# Reshaping a nanobody's interface with a plant cystatin

The target was a cystatin domain-containing protein from Apioideae: MAQKYYILILLLSLSSIPGHFSDSAVGRKGLAGGWQAIKNANDPIIQEIGKFAVAAFNLVHNKNLVFQGVIKGETQIVAGTNFRLTISVKDMDVSMNVSINYQATVFDQPWTHTRNLTSFKPM

The starting binder was a 124-residue nanobody: QVQLVESGGGSVQAGGSLRLSCAASGSTSSISAMAWFRQAPGKGREGVAVIVYQPIYVDAVKGRFTISQDNAKNTLYLQMNSLKPEDTAMYYCAAEEPDDDGDVVTNAKSMDYWGQGTQVTVSS

Modelled complex:
Amino acid sequence: MAQKYYILILLLSLSSIPGHFSDSAVGRKGLAGGWQAIKNANDPIIQEIGKFAVAAFNLVHNKNLVFQGVIKGETQIVAGTNFRLTISVKDMDVSMNVSINYQATVFDQPWTHTRNLTSFKPM
Amino acid sequence: QVQLVESGGGSVQAGGSLRLSCAASGSTSSISAMAWFRQAPGKGREGVAVIVYQPIYVDAVKGRFTISQDNAKNTLYLQMNSLKPEDTAMYYCAAEEPDDDGDVVTNAKSMDYWGQGTQVTVSS
């Protein structure tokens, strides 16, 4: 399990380097300490991280958010991986018909079996 | 269709340890999340830890409590170390079936099955 996440994050980082971030003379390097865009937010691993974030927020804050999907996000390699995701949810305590977006940051360190929700804020 | 029975509660002095067990029976293959909740006197029922894909803990217990599963025995555990008087509560095992989209919510309102509870008392 731990190596599966690490290998996937490495592959996502490599495959998530688009060829065209900017046409300016000051190009942006993507890796090691920088945030890199996630190429396919619909990847099941990315969706799993989003589901974890919503579940963690619900448990800790006694909330009733229903995960709708990860819309987009970035990764940052920091002795593990920070995921910064835009997540669509429905707040069942407010309205079943309204989707709202949150930005969540999840730290994932597979080799210690560590995964923590570090930020969850409305957008 | 799922029955949950807690055990392992009791009295212990601060700094001590207890291990709670929750035996699940019935149609347990339909369960996507299992959790521990607790209710202290005069308070509402609050989450402690849940297993969905990975363990999730509330801040009050991180580093002290460990949730785990033994799928061969259909048993959920809560290892409770470095216990404090504020951990005194009735502890409940709970389980949630996924919705039609395969998702769970993991709060008290979303749990489909509850055990009867086991009392944990931590004296100073």

The site centred on a target helix carrying a hydrophobic patch (F52, A55, A56, L59, V60) bordered by E48, K51 and N58. The nanobody's CDR2 covered this patch, while CDR3 ran from target K51 to the loop holding K63 and N64. Numbering is sequential along each chain, with no antibody scheme, so position 52 of the binder should not be confused with target F52.

All structures and all effects on binding were computed, not measured.

## Design 1: V52F/Q54Y

In CDR2, V52 had no steady target contact, and Q54 lay against target R115. The pair was a large predicted gain for binding and became the running best.

Binder F52 now met target K51, F52 and A55, while Y54 reached target F52, H113, T114 and R115. The two rings plausibly buried more of the patch, though neither was tested alone. The pose also shifted: CDR3 gained contacts with target K51, A55 and F67, and binder K109 lost its salt bridge to target D93.

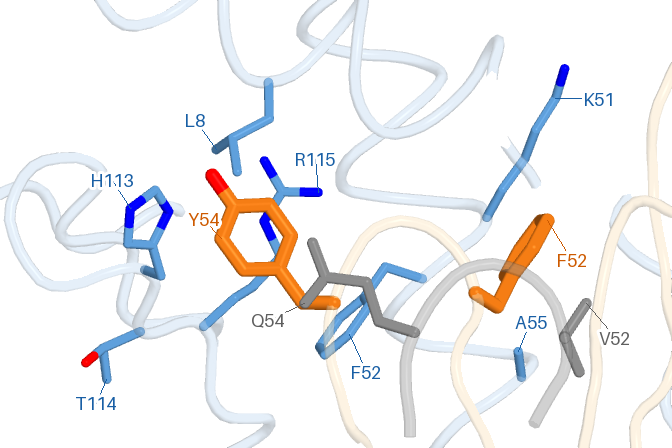
V52F and Q54Y near target K51, F52, A55 and H113 to R115, with old side chains gray, new ones orange and target residues blue. Only one of the repeated predictions is pictured each time, with dashes for its possible hydrogen bonds; a bond that most other predictions lack is treated as absent in the text.

## Design 2: F52Q/I56L

Binder F52 rested on the helix, and I56 sat on target F52, A55, A56 and L59. When both were mutated, predicted binding declined steeply. No reliable pose emerged. Glutamine may have been too polar for the patch, or leucine the wrong shape.

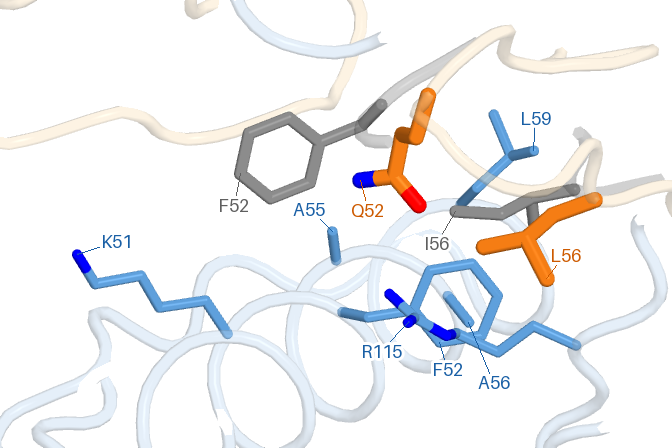
F52Q and I56L laid onto the earlier pose, beside target K51, F52, A55, A56 and L59.

## Design 3: Y54L/D100P/V105P

Binder Y54 spanned target F52 and H113 to R115. In CDR3, D100 had no steady partner, while V105 touched target N64 and hydrogen-bonded through its backbone to N58. Upon mutation, the complex was predicted to form far less readily. It could not be placed with confidence; losing the ring or constraining CDR3 with prolines could each be responsible.

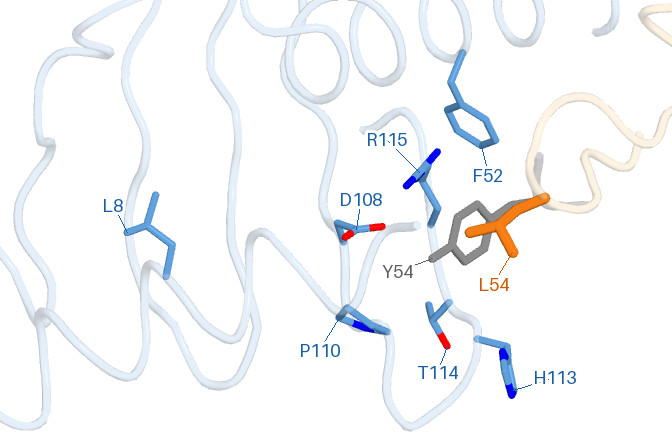
Y54L beside target F52, H113, T114 and R115.

## Design 4: Y54Q/V105P

Here Y54, lying across target F52 and R115, reverted to glutamine, and proline again replaced V105 beside target N58. The pair likely disfavored complex formation, and strongly. No dependable pose was found. Glutamine had been compatible with the starting pose, which casts suspicion on proline without isolating it.

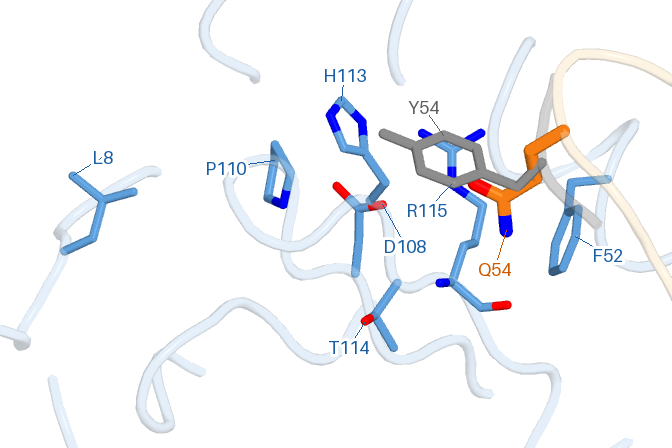
Y54Q with target F52 and H113 to R115.

## Design 5: Y53G/Y54L/Y57F

Of these CDR2 tyrosines, Y53 leaned on target E48, Y54 on target F52 and H113 to R115, and Y57 only grazed target L59 and V60. Replacing them was a large predicted loss for binding. The binder's placement was uncertain, perhaps because two contacting rings were gone and glycine loosened the loop.

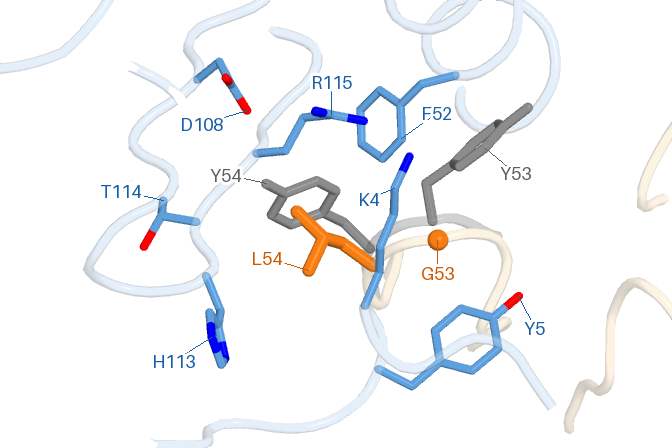
Y53G and Y54L near target F52, D108 and H113 to R115.

## Design 6: S32G/F52Y

S32 in CDR1 made no lasting contact, whereas binder F52 touched target K51, F52 and A55. With these mutations in the running best, predicted binding declined. Y52 kept target K51 and A55 but lost target F52, suggesting that the hydroxyl disturbed the fit between rings, although S32G may have contributed.

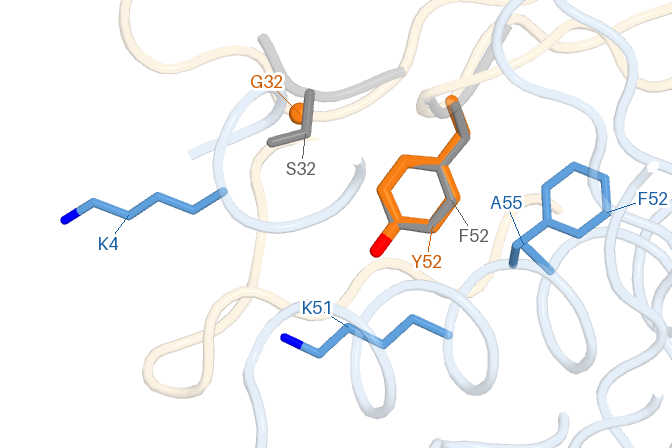
S32G and F52Y with target K51, F52 and A55.

## Design 7: P55I/G102E/T106V

Binder P55 brushed target F52 and R115, G102 brushed target K51, and T106 both touched target A55 and hydrogen-bonded to its backbone. The modelled complex formed far less readily after these mutations, and had no trustworthy pose. Valine lacks threonine's hydroxyl, and replacing proline and glycine may also have reshaped both loops.

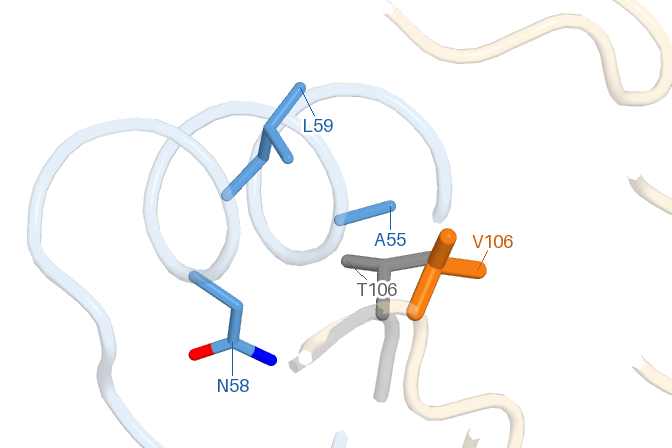
T106V beside target A55, N58 and L59.

## Design 8: Y53F/N107S

Binder Y53 lay on target E48, and N107 hydrogen-bonded to target N64 and the K63 backbone. The pair likely disfavored complex formation.

F53 kept its contact, but S107 held only target N64, probably being too short to bridge both partners. Binder F52 also lost target F52, and D101 lost its backbone bond to target K51. The returning salt bridge from binder K109 to target D93 apparently did not compensate.

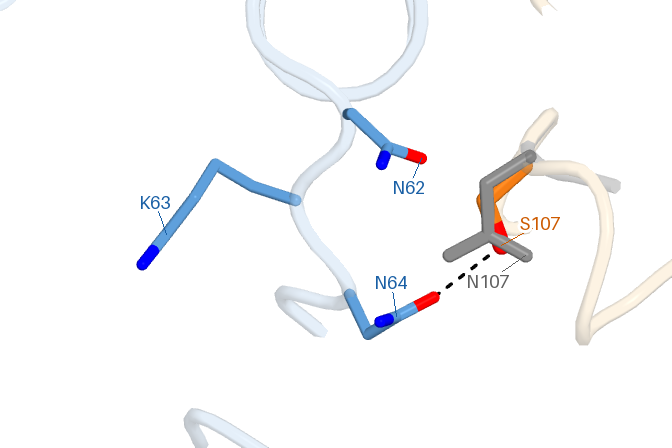
N107S beside target N62, K63 and N64.

## Design 9: Y53H/D103N/V105I

Binder Y53 touched target E48, D103 touched target F67 and formed a salt bridge with K51, and V105 engaged target N58 and N64. The combination was a predicted gain for binding and became the running best.

H53 made a backbone hydrogen bond to target H113, and N103 traded the salt bridge for a hydrogen bond to the target F67 backbone. I105 kept its backbone bond and nestled against target N58, N64 and V66. Closer engagement of this strand plausibly helped, but the credit cannot be divided.

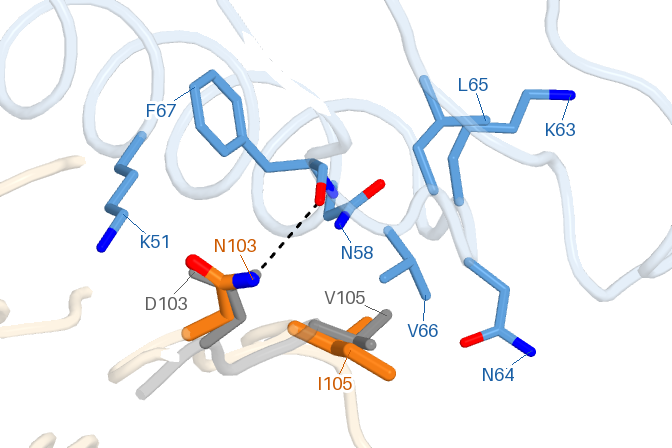
D103N and V105I with target K51, N58, N64, V66 and F67.

## Design 10: A33D/I56V

A33 in CDR1 had no steady target contact, and I56 occupied the middle of the hydrophobic patch. When both mutations were introduced, predicted binding fell sharply. The shorter V56 lost target A55. D33 remained unengaged, so any harm from its charge, perhaps to the nanobody's own packing, was invisible in the contacts.

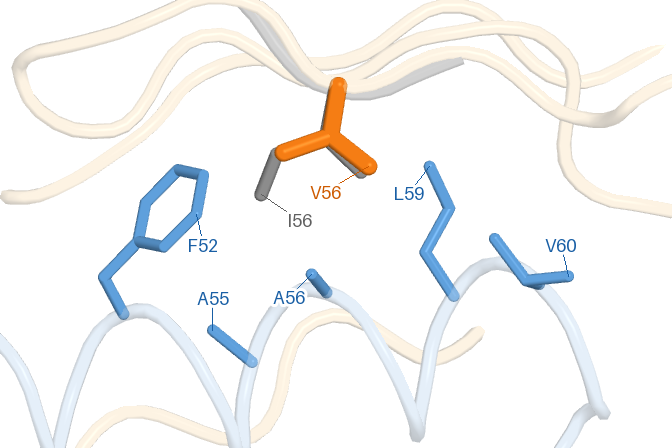
I56V against target F52, A55, A56, L59 and V60.

## Design 11: S29D/N103S/I105P

Binder S29 had no regular partner, N103 held target F67, and I105 covered target N58, N64 and V66. Upon mutation, the complex was predicted to form much less readily.

D29 stayed uninvolved, S103 moved to target K51, and P105 retained only the backbone bond to target N58. Binder F52 also lost target A55. Releasing the strand at two positions probably weakened CDR3's hold.

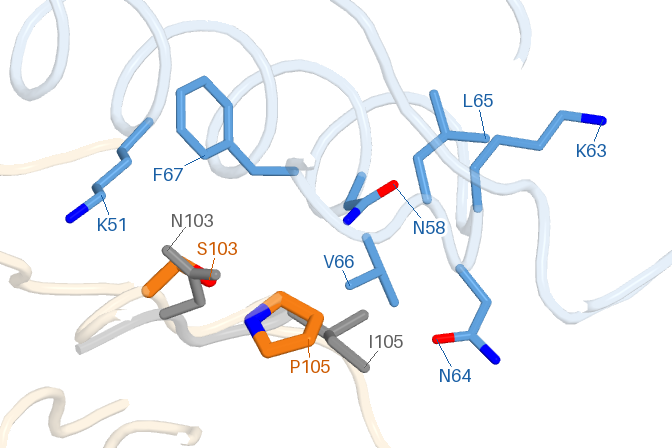
N103S and I105P near target K51, N58, N64, V66 and F67.

## Design 12: H53F/I105S

Binder H53 bonded through its backbone to target H113, and I105 lay across target N58, N64 and V66. Mutating them was expected to disfavor complex formation. F53 merely skimmed target H113, while S105 kept the backbone bond but lost the packing, consistent with a need for some nonpolar bulk there.

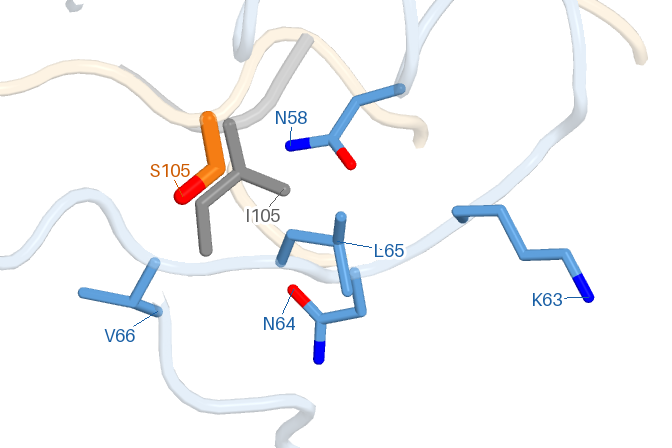
I105S beside target N58, N64 and V66.

## Design 13: S32L/I56D

Binder S32 lacked a steady contact, while I56 touched target F52, A55, A56 and L59. This pair was a large computed loss for binding. L32 found no partner, D56 scarcely reached the patch, and binder Y54 lost target F52. The cost of burying a carboxylate on a nonpolar surface is the likeliest explanation.

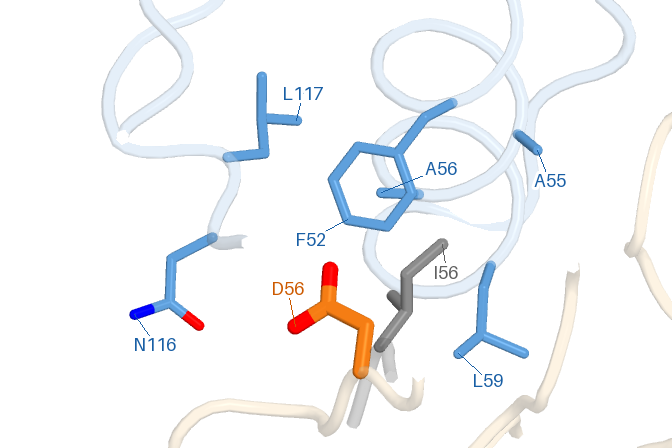
I56D with target F52, A55, A56 and L59.

## Design 14: T28N/V50Y/N103E

Binder T28 made no stable contact, V50 touched target L59, and N103 bonded to target F67. With all three mutated, predicted binding dropped steeply.

N28 stayed unengaged, Y50 still touched target L59, and E103 left target F67 for a salt bridge with K51. Binder F52 lost target K51 and A55, and V58 lost target L59, suggesting that the bulky tyrosine wedged CDR2 away from the helix.

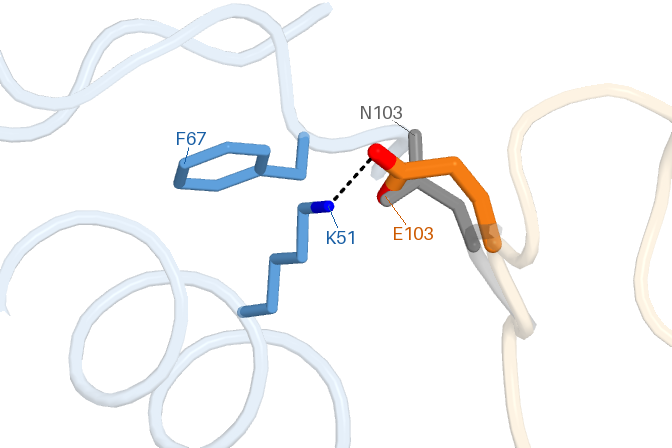
N103E with target K51 and F67.

## Design 15: S29Y/H53V/I105F

Binder S29 had no steady partner, H53 bonded to target H113, and I105 fitted against target N58, N64 and V66. After mutation, the modelled complex formed far less readily. Without a credible pose, contacts cannot explain this, though phenylalanine may have been too large at 105.

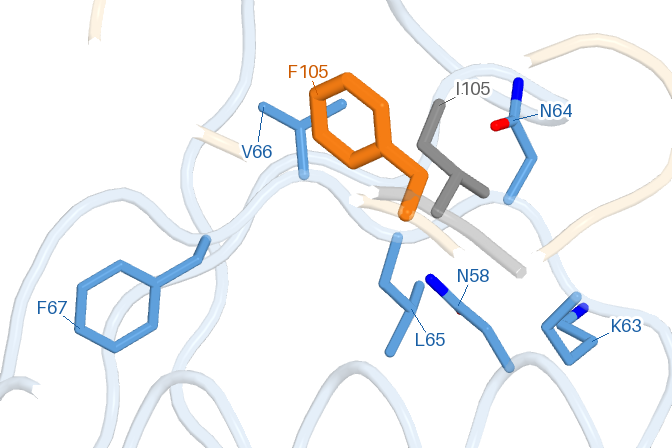
I105F near target N58, N64, V66 and F67.

## Design 16: D101S/N103G

Binder D101 made a backbone hydrogen bond to target K51, and N103 both touched target F67 and bonded to its backbone. The pair likely favored complex formation and became the running best.

S101 kept the bond to target K51 and took over both interactions with F67, while G103 only grazed K51. The hold on the strand had moved along the loop, perhaps helped by glycine's flexibility.

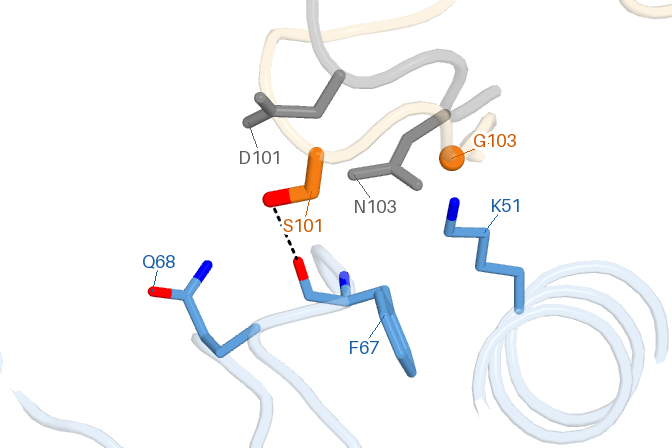
D101S and N103G beside target K51, F67 and Q68.

## What this target wants from a binder

Design 16 was the overall best, with a confidently modelled interface and far better predicted binding than the start. It carried V52F/Y53H/Q54Y/D101S/D103G/V105I, and its H53 now rested on target E48.

Its sequence was: QVQLVESGGGSVQAGGSLRLSCAASGSTSSISAMAWFRQAPGKGREGVAVIFHYPIYVDAVKGRFTISQDNAKNTLYLQMNSLKPEDTAMYYCAAEEPDDSGGVITNAKSMDYWGQGTQVTVSS

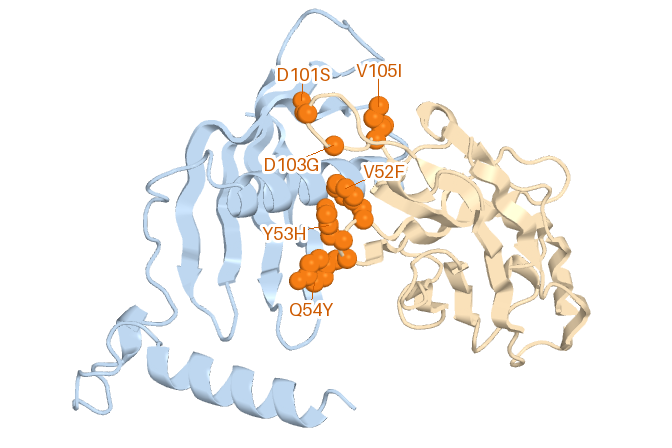
The whole final complex, with the target pale blue, the binder pale orange and side chains that differ from the start as orange spheres.

The predictions favored a closely fitted, largely hydrophobic CDR2 on the target helix: phenylalanine at binder position 52, tyrosine at 54, isoleucine at 56, and compact valines at 50 and 58 against target L59. In CDR3 they favored a medium-sized aliphatic residue at 105, with neutral polar side chains bonding to the target backbone: S101 or N103 to target F67, T106 to target A55, and N107 to target K63. Salt bridges appeared dispensable.

The predictions argued against added polarity at binder position 52, loss of the ring at 54, charge or altered shape at 56, bulk at 50, and proline, serine or phenylalanine at 105. Because every design combined mutations, these single-position preferences remain inferences.